The target is a DUF3006 domain-containing protein from Bacillaceae.

Target sequence: MNKYTVDRFEGNLVILLKKGDESIQKELSKEYFPDELQEGDIVRKYTKNGNFRYEVLAEETKNRKTTADNLLEKIKRKNNTEEGD

Starting nanobody, numbered sequentially along the chain: QVQLVESGGGVVQPGRSLRLSCAASGSIFNIFLMGWYRQAPGKQRELVASIGIIYGRTNYADSVKGRFTISRDNSKNTMYLQMNSLKPEDTAVYYCYAKRQDEDSYRYSDAQEYWGQGTQVTVSS

This is the structural model for those sequences.
Amino acid sequence: MNKYTVDRFEGNLVILLKKGDESIQKELSKEYFPDELQEGDIVRKYTKNGNFRYEVLAEETKNRKTTADNLLEKIKRKNNTEEGD
Amino acid sequence: QVQLVESGGGVVQPGRSLRLSCAASGSIFNIFLMGWYRQAPGKQRELVASIGIIYGRTNYADSVKGRFTISRDNSKNTMYLQMNSLKPEDTAVYYCYAKRQDEDSYRYSDAQEYWGQGTQVTVSS
């Protein structure tokens, strides 16, 4: 089952990038997504009562943010160390 | 294939009400939006109201806010437009529409639109 990252909003559209291959873009109406959708959310399609929609994978979204924050901290520490040298 | 059947149009005096109905049938899975457009003589077709199928979110043209109400009967795939306080400016052919997108479609330009035949609403003294 494929996962996507919310890249951006264009009017009433949500632009998704396939997780693991950002050359693959999917364009969907906001009507398929919950109201609280944000850029950077990780989403997956599911079907309920004959209609597909997308859900935010909250744990995976949180883990992605934590990983990005940790990487930013490492870059900041590396840059400060190199400046002190 | 989606079929849309409108009903409820007619001739009424200013200040009166009408209720339009639109029944959807056929391949109705993956419809994500339904609504109403209208076209007056010599004018471009304009959005009146829409309702999302999944979450029920509504949208209205400024010219009809507070007077018109869109709703849907979840069990019957039927959409309604309650039109109150009608004005001569509301005179138009009203079209039901639906938008559908296949699960494996990647581009929104591939979304499918379906239109009813239209129903005349005339508001005249």
């Amino acid at each position: 089952m494929n996962k996507y990252t919310v890249d951006r909003f264009e009017g009433n559209l949500v632009i998704l990038l396939k997780k693991g291959d950002e050359s693959i873009q999917k364009e969907l109406s906001k009507e398929y997504f919950p109201d609280e959708l944000q850029e950077g959310d990780i989403v997956r399609k599911y079907t309920k009562n004959g209609n597909f929609r997308y859900e935010v994978l909250a744990e995976e979204t949180k883990n992605r943010k934590t990983t990005a924050d940790n990487l930013l901290e490492k870059i900041k520490r590396k840059n400060n160390t190199e400046e002190g040298d | 294939q989606v079929q849309l059947v409108e009903s409820g149009g007619g001739v009424v005096q200013p200040g009166r009400s009408l209720r339009l109905s639109c029944a959807a049938s056929g391949s109705i899975f993956n419809i994500f939006l339904m609504g109403w457009y209208r076209q007056a003589p010599g004018k471009q077709r304009e959005l009146v109201a829409s309702i999302g199928i999944i979450y029920g979110r509504t949208n209205y043209a400024d010219s009809v806010k507070g007077r018109f109400t869109i709703s849907r009967d979840n069990s019957k795939n039927t959409m309604y437009l309650q039109m109150n306080s009608l004005k001569p400016e509301d005179t138009a052919v009203y079209y039901c529409y639906a938008k559908r997108q296949d699960e494996d479609s990647y581009r929104y330009s591939d979304a499918q639109e379906y239109w009813g035949q239209g129903t005349q609403v005339t508001v005249s003294s």

Nothing here was measured: the structures are computed, and every statement about binding is a prediction.

## Mutant 1: positions 30 and 107

Changing the nanobody's asparagine 30 to arginine (CDR1) and arginine 107 to histidine (CDR3) was predicted to be harmful. Arg30 lay against target Phe52, as the asparagine had. His107 hydrogen-bonded to target Glu27, which the arginine had only grazed. These contacts did not explain the loss, and the starting design remained the template.

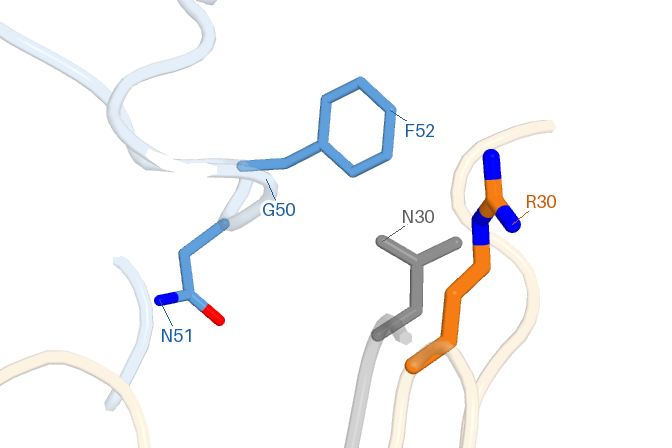
Asparagine 30 to arginine near target Gly50, Asn51 and Phe52, with the old side chain gray, the new one orange and the target's residues blue. Dashes in these pictures mark polar contacts in a single prediction; the description keeps to bonds found in a majority of the models.

## Mutant 2: positions 29 and 103

With phenylalanine 29 to tyrosine (CDR1) and glutamate 103 to aspartate (CDR3), predicted binding was stronger. The ring at 29 still rested on target Gly50. The shorter acid kept the contacts with target Lys26 and Phe52 and the salt bridge to Lys45, and now also nestled against that lysine. The nanobody's Tyr55 gained contact with target Tyr32. A snugger fit may have helped, and both substitutions entered the template.

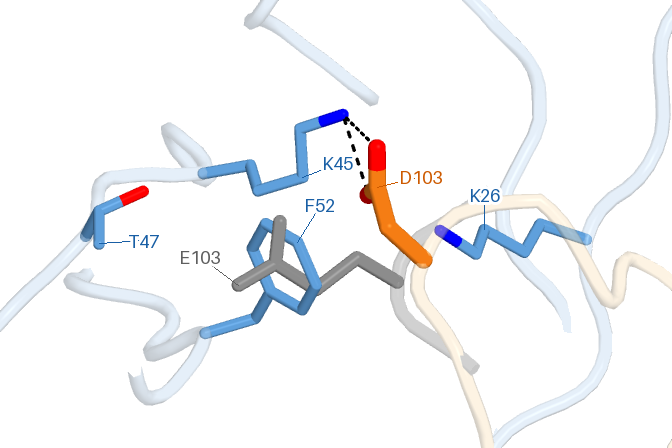
Glutamate 103 to aspartate among target Lys26, Lys45, Thr47 and Phe52.

## Mutant 3: positions 32, 52, 55 and 57

This mutant combined phenylalanine 32 to leucine in CDR1 with glycine 52 to valine, tyrosine 55 to tryptophan and arginine 57 to tyrosine in CDR2. It was predicted to bind far worse and could not be placed reliably. In the template, Phe32 covered target Ser29, Glu31 and Tyr32, Gly52 skimmed Glu31, and Tyr55 lay along Tyr32 to Pro34. The nanobody's Arg57 formed salt bridges with target Glu31 and Asp35. Tyrosine cannot supply that charge, one plausible cause among several.

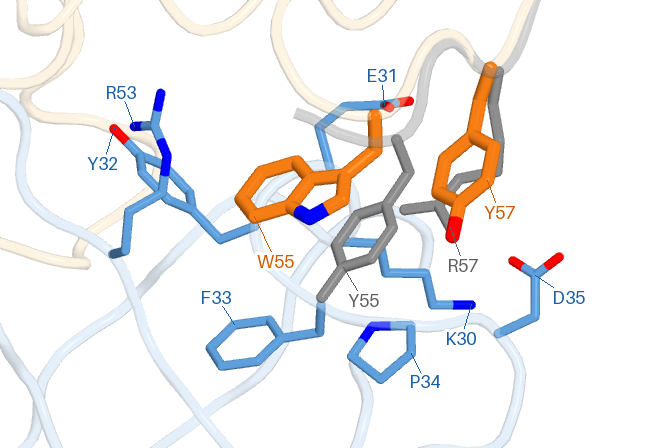
Tyrosine 55 to tryptophan and arginine 57 to tyrosine, laid onto the template's pose near target Lys30 to Asp35 and Arg53.

## Mutant 4: positions 104, 105, 107 and 108

In CDR3, aspartate 104 to serine, serine 105 to glutamine, arginine 107 to tyrosine and tyrosine 108 to asparagine were together computed to be favorable. Where Asp104 had no steady partner, Ser104 made backbone hydrogen bonds to target Lys26 and Lys45. Gln105 and Tyr107 touched the target only lightly. Tyr108 had leaned on target Leu13 and Ser29, whereas Asn108 lay along Lys26 to Leu28 and bonded to the Glu27 backbone.

The nanobody's Gln101 gained contacts with target Leu28 and Ser29, while Tyr106 lost its backbone pairing with target Glu27. The loop seemed to have resettled along this strand, and all four substitutions were carried forward.

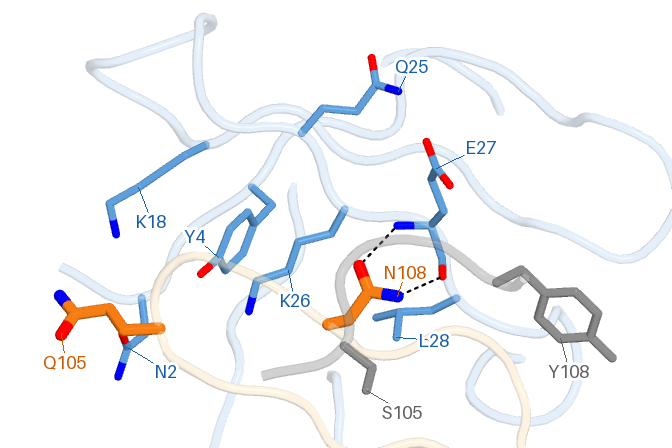
Tyrosine 108 to asparagine and serine 105 to glutamine near target Tyr4, Lys18 and Gln25 to Leu28, with the old binder laid onto the new pose.

## Mutant 5: positions 29 and 54

The mutant carrying tyrosine 29 to methionine and isoleucine 54 to alanine (CDR2) was predicted to bind better. Tyr29 had rested only on target Gly50, but the flexible methionine also reached Thr47 and Phe52 and paired backbone to backbone with Phe52. Ala54 gave up isoleucine's contact with target Tyr32, stayed against Arg53 and added a backbone hydrogen bond to it.

The nanobody's Ile28 and Ile53 now met target Asn51, although Asn30 lost its bonds to target Asn51 and Phe52. Shedding bulk may have let both loops sit closer to this strand. This became the template.

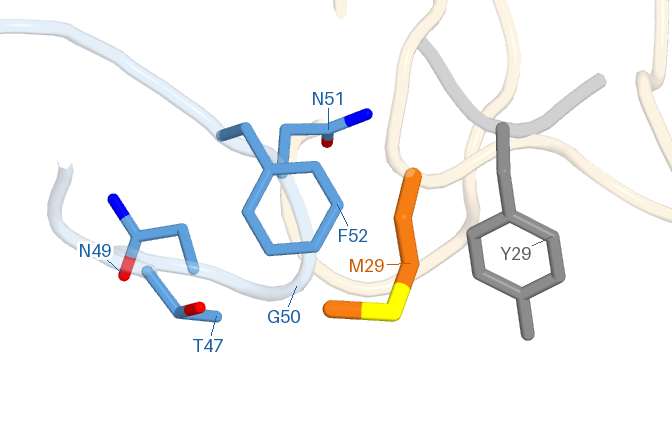
Tyrosine 29 to methionine beside target Thr47 and Asn49 to Phe52.

## Mutant 6: positions 29 and 30

Methionine 29 to isoleucine with asparagine 30 to phenylalanine was computed to be strongly unfavorable. Ile29 still touched target Phe52 and made a backbone bond to Asn51, but lost Thr47, Gly50 and the backbone pairing with Phe52. Phe30 merely reproduced the asparagine's contacts. The branched isoleucine may have lacked methionine's reach, though the new ring could also have contributed.

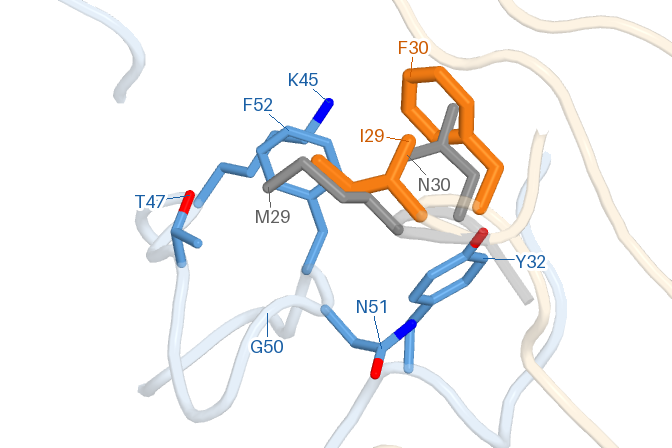
Methionine 29 to isoleucine and asparagine 30 to phenylalanine near target Tyr32, Thr47 and Gly50 to Phe52.

## Mutant 7: positions 55 and 101

Predicted binding was much weaker after tyrosine 55 to serine and glutamine 101 to asparagine (CDR3), and no dependable complex emerged. The template's Tyr55 spread over target Tyr32, Phe33, Pro34 and Arg53 and bonded to the Tyr54 backbone. Its Gln101 reached the backbone of target Glu27 and Ser29. Both replacements were shorter and probably fell short of these partners.

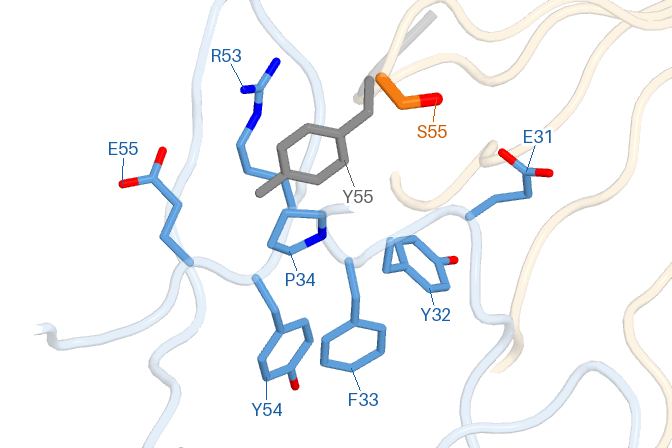
Tyrosine 55 to serine, laid onto the template's pose near target Glu31 to Pro34 and Arg53 to Glu55.

## Mutant 8: positions 32 and 55

Phenylalanine 32 to tyrosine plus tyrosine 55 to phenylalanine was predicted to be harmful. Both rings kept their packing partners, but Phe55 had no hydroxyl and lost the hydrogen bond to the target's Tyr54 backbone. The nanobody's Asp103 also lost a backbone bond to target Lys45. The missing hydroxyl was the likeliest cause, although the one added at 32 was not tested separately.

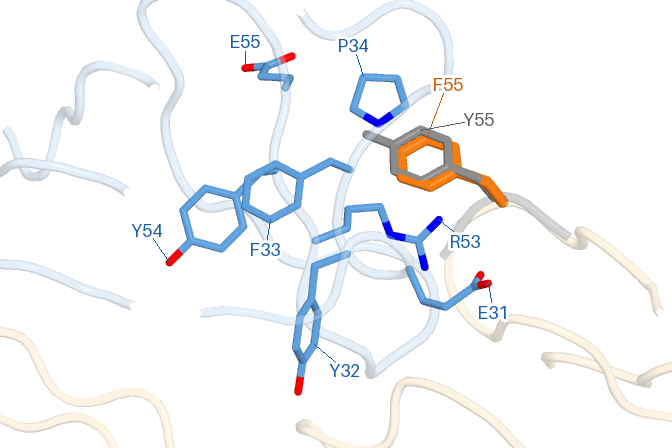
Tyrosine 55 to phenylalanine near target Glu31 to Pro34 and Arg53 to Glu55.

## Mutant 9: positions 52 and 105

Glycine 52 to tyrosine and glutamine 105 to threonine gave a mutant predicted to bind far worse, with an uncertain placement. The template's Gln105 bonded to target Tyr4 through its backbone, which threonine could in principle also do. Suspicion therefore fell more on Gly52, near target Glu31, where an added side chain might crowd the interface or distort CDR2.

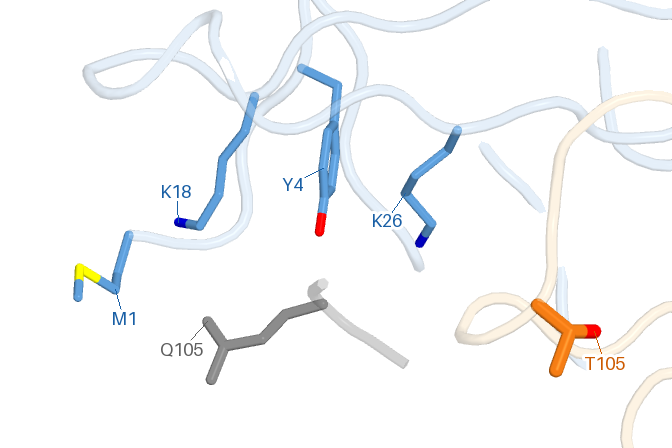
Glutamine 105 to threonine, laid onto the template's pose near target Met1, Tyr4, Lys18 and Lys26.

## Mutant 10: positions 32 and 53

Phenylalanine 32 to isoleucine with isoleucine 53 to valine (CDR2) was computed to be unfavorable. Val53 preserved the contact with target Asn51, but Ile32 touched only target Tyr32, losing Ser29 and Glu31. A flat ring probably covered this helix better. The nanobody's Asp103 also shifted, trading its salt bridge with target Lys26 for a backbone bond.

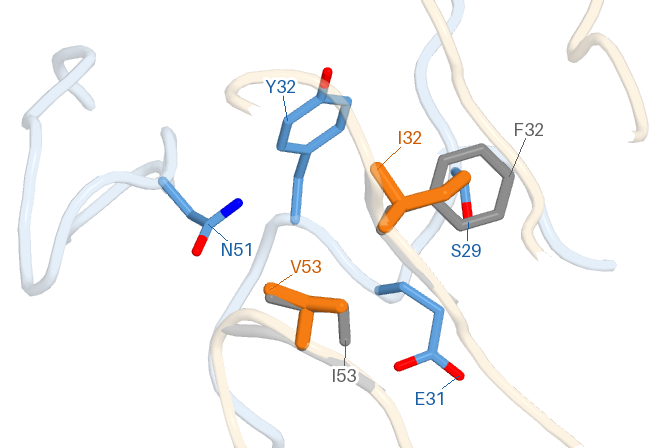
Phenylalanine 32 to isoleucine and isoleucine 53 to valine near target Ser29, Glu31, Tyr32 and Asn51.

## Mutant 11: positions 106 and 108

Tyrosine 106 to aspartate and asparagine 108 to arginine, both in CDR3, weakened predicted binding. Asp106 gave up the ring's contact with target Ile24 and paired with the Gln25 backbone. Arg108 touched only target Glu27, with neither a salt bridge nor asparagine's hydrogen bond. The nanobody's Asp103 again lost its salt bridge to target Lys26. The new backbone pairing apparently did not repay these losses.

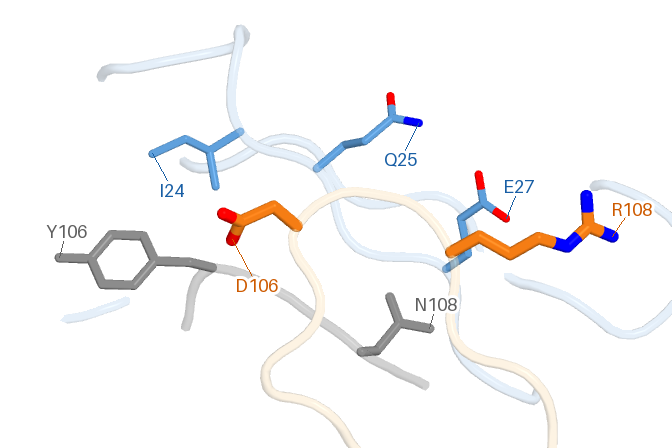
Asparagine 108 to arginine and tyrosine 106 to aspartate near target Ile24, Gln25 and Glu27, with the old binder laid onto the new pose.

## Mutant 12: positions 54 and 55

Alanine 54 to leucine with tyrosine 55 to histidine was predicted to be very harmful, and the nanobody's position became unclear. Leucine added bulk where alanine sat against target Arg53. Histidine's smaller ring probably could not both cover target Tyr32 to Pro34 and reach the Tyr54 backbone.

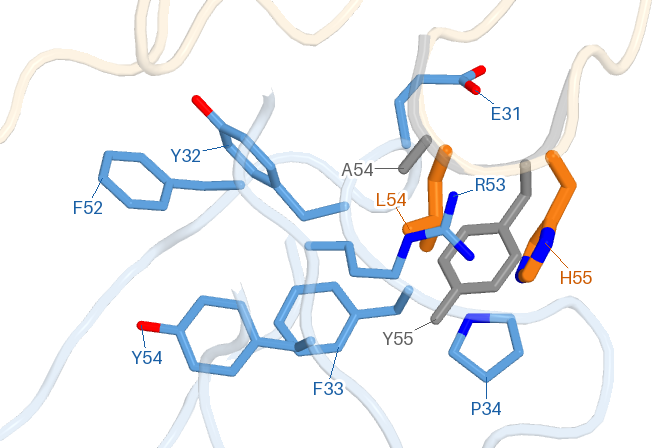
Tyrosine 55 to histidine and alanine 54 to leucine, laid onto the template's pose near target Glu31 to Pro34 and Phe52 to Tyr54.

## Mutant 13: positions 29, 55, 101 and 103

Methionine 29 to phenylalanine, tyrosine 55 to phenylalanine, glutamine 101 to arginine and aspartate 103 to glutamate were jointly computed to be strongly unfavorable. No trustworthy complex was obtained. Phe29 and Glu103 had been tolerated in the starting design, but Asp103 now sat among target Lys26, Leu28, Lys45 and Tyr54, where a longer acid might not fit. The hydroxyl at 55 was gone too, and Arg101 put a bulky charge where an amide had bonded to the target's backbone.

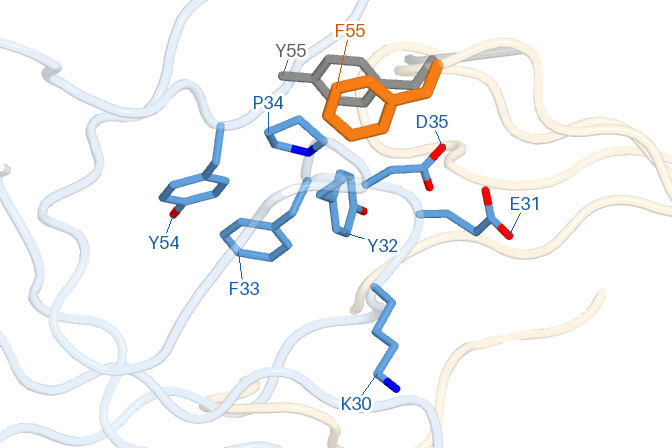
Tyrosine 55 to phenylalanine, laid onto the template's pose near target Lys30 to Asp35 and Tyr54.

## Mutant 14: positions 30, 104, 106 and 108

With asparagine 30 to aspartate, serine 104 to arginine, tyrosine 106 to phenylalanine and asparagine 108 to tryptophan, the nanobody was predicted to bind worse. Asp30 and Phe106 kept their predecessors' contacts. Arg104 lost serine's backbone bond to target Lys26, perhaps repelled by the like charge, and Trp108 only brushed target Glu27. The nanobody's Gln105 also let go of target Tyr4. Large side chains seemed to lift this loop off the strand.

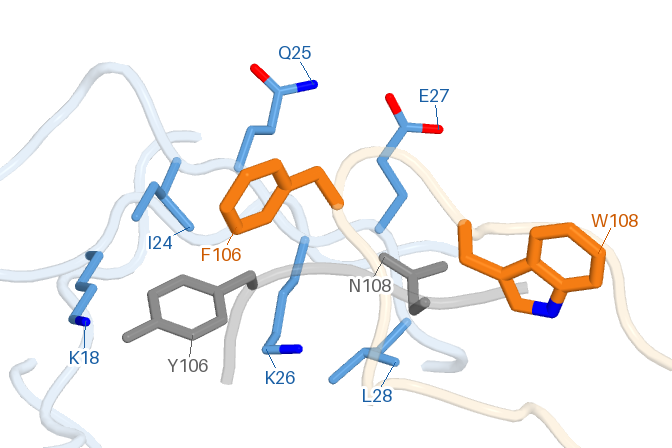
Asparagine 108 to tryptophan and tyrosine 106 to phenylalanine near target Lys18 and Ile24 to Leu28.

## Mutant 15: positions 52 and 103

Glycine 52 to threonine with aspartate 103 to serine left predicted binding far weaker and the binding mode unresolved. A neutral serine could not replace the salt bridges to target Lys26 and Lys45, and might not reach target Tyr54. Threonine also added bulk near target Glu31, so either substitution could have been responsible.

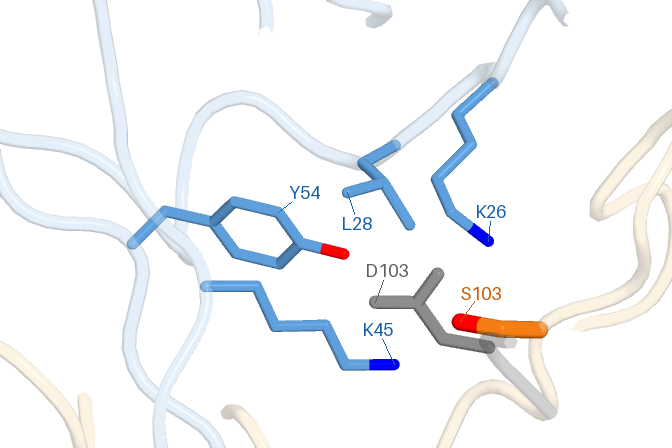
Aspartate 103 to serine among target Lys26, Leu28, Lys45 and Tyr54.

## Mutant 16: positions 32, 53, 55 and 57

Phenylalanine 32 to glycine, isoleucine 53 to leucine, tyrosine 55 to arginine and arginine 57 to glycine were predicted to be severely harmful, giving no credible arrangement. Both rings over target Tyr32 were gone, along with the arginine that paired with target Glu31 and Asp35. A charge at 55 apparently could not compensate, and the milder change beside target Asn51 could not be judged.

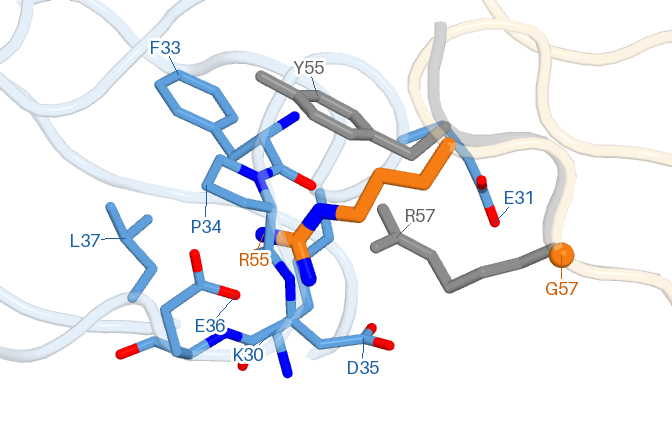
Tyrosine 55 to arginine and arginine 57 to glycine, laid onto the template's pose near target Lys30, Glu31 and Phe33 to Leu37.

## Mutant 17: positions 32 and 57

Phenylalanine 32 to methionine with arginine 57 to histidine was predicted to bind much worse, and the model could not settle its position. Methionine removed the flat face against the target's helix. Histidine, shorter and mostly neutral, was unlikely to match arginine's salt bridges to target Glu31 and Asp35 or its bonds to the Lys30 and Phe33 backbone.

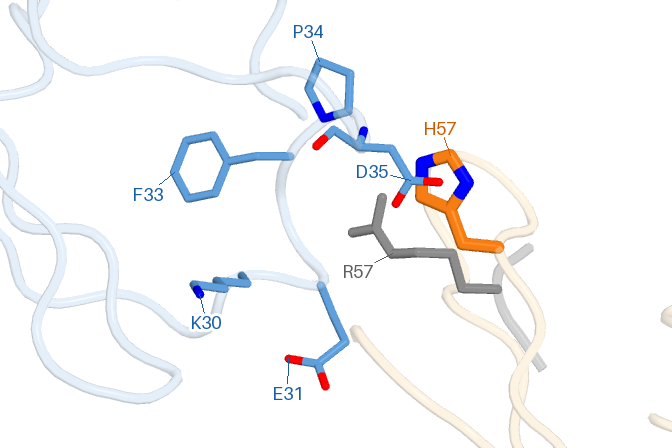
Arginine 57 to histidine near target Lys30, Glu31 and Phe33 to Asp35.

## What the target wants

The best design was mutant 5, which carried Met29, Ala54, Asp103, Ser104, Gln105, Tyr107 and Asn108. It had a confidently modelled interface and was predicted to bind far better than the start.

Final sequence: QVQLVESGGGVVQPGRSLRLSCAASGSIMNIFLMGWYRQAPGKQRELVASIGIAYGRTNYADSVKGRFTISRDNSKNTMYLQMNSLKPEDTAVYYCYAKRQDDSQYYNSDAQEYWGQGTQVTVSS

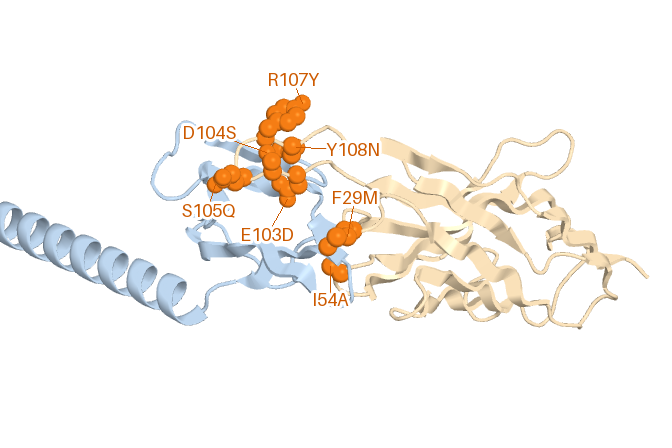
The whole final complex, with the target pale blue, the nanobody pale orange and the side chains that differ from the start as orange spheres.

Because substitutions always came in groups, the preferences at single positions are inferences. Around target Ser29 to Asp35, the predictions favor phenylalanine at nanobody position 32, tyrosine with its hydroxyl at 55, and arginine at 57 for the acidic Glu31 and Asp35. Along target Thr47 to Arg53, they favor a flexible methionine at 29, asparagine at 30 and a small alanine at 54.

In CDR3, they favor glutamine at 101 and asparagine at 108 to bond with the backbone of target Glu27 to Ser29. They also favor a short acid at 103 between target Lys26 and Lys45, a small serine at 104, and a ring at 106 against target Ile24.

They argue against any side chain at 52, losing the rings at 32 and 55 or the charges at 57 and 103, and bulky or positively charged residues at 104 and 108.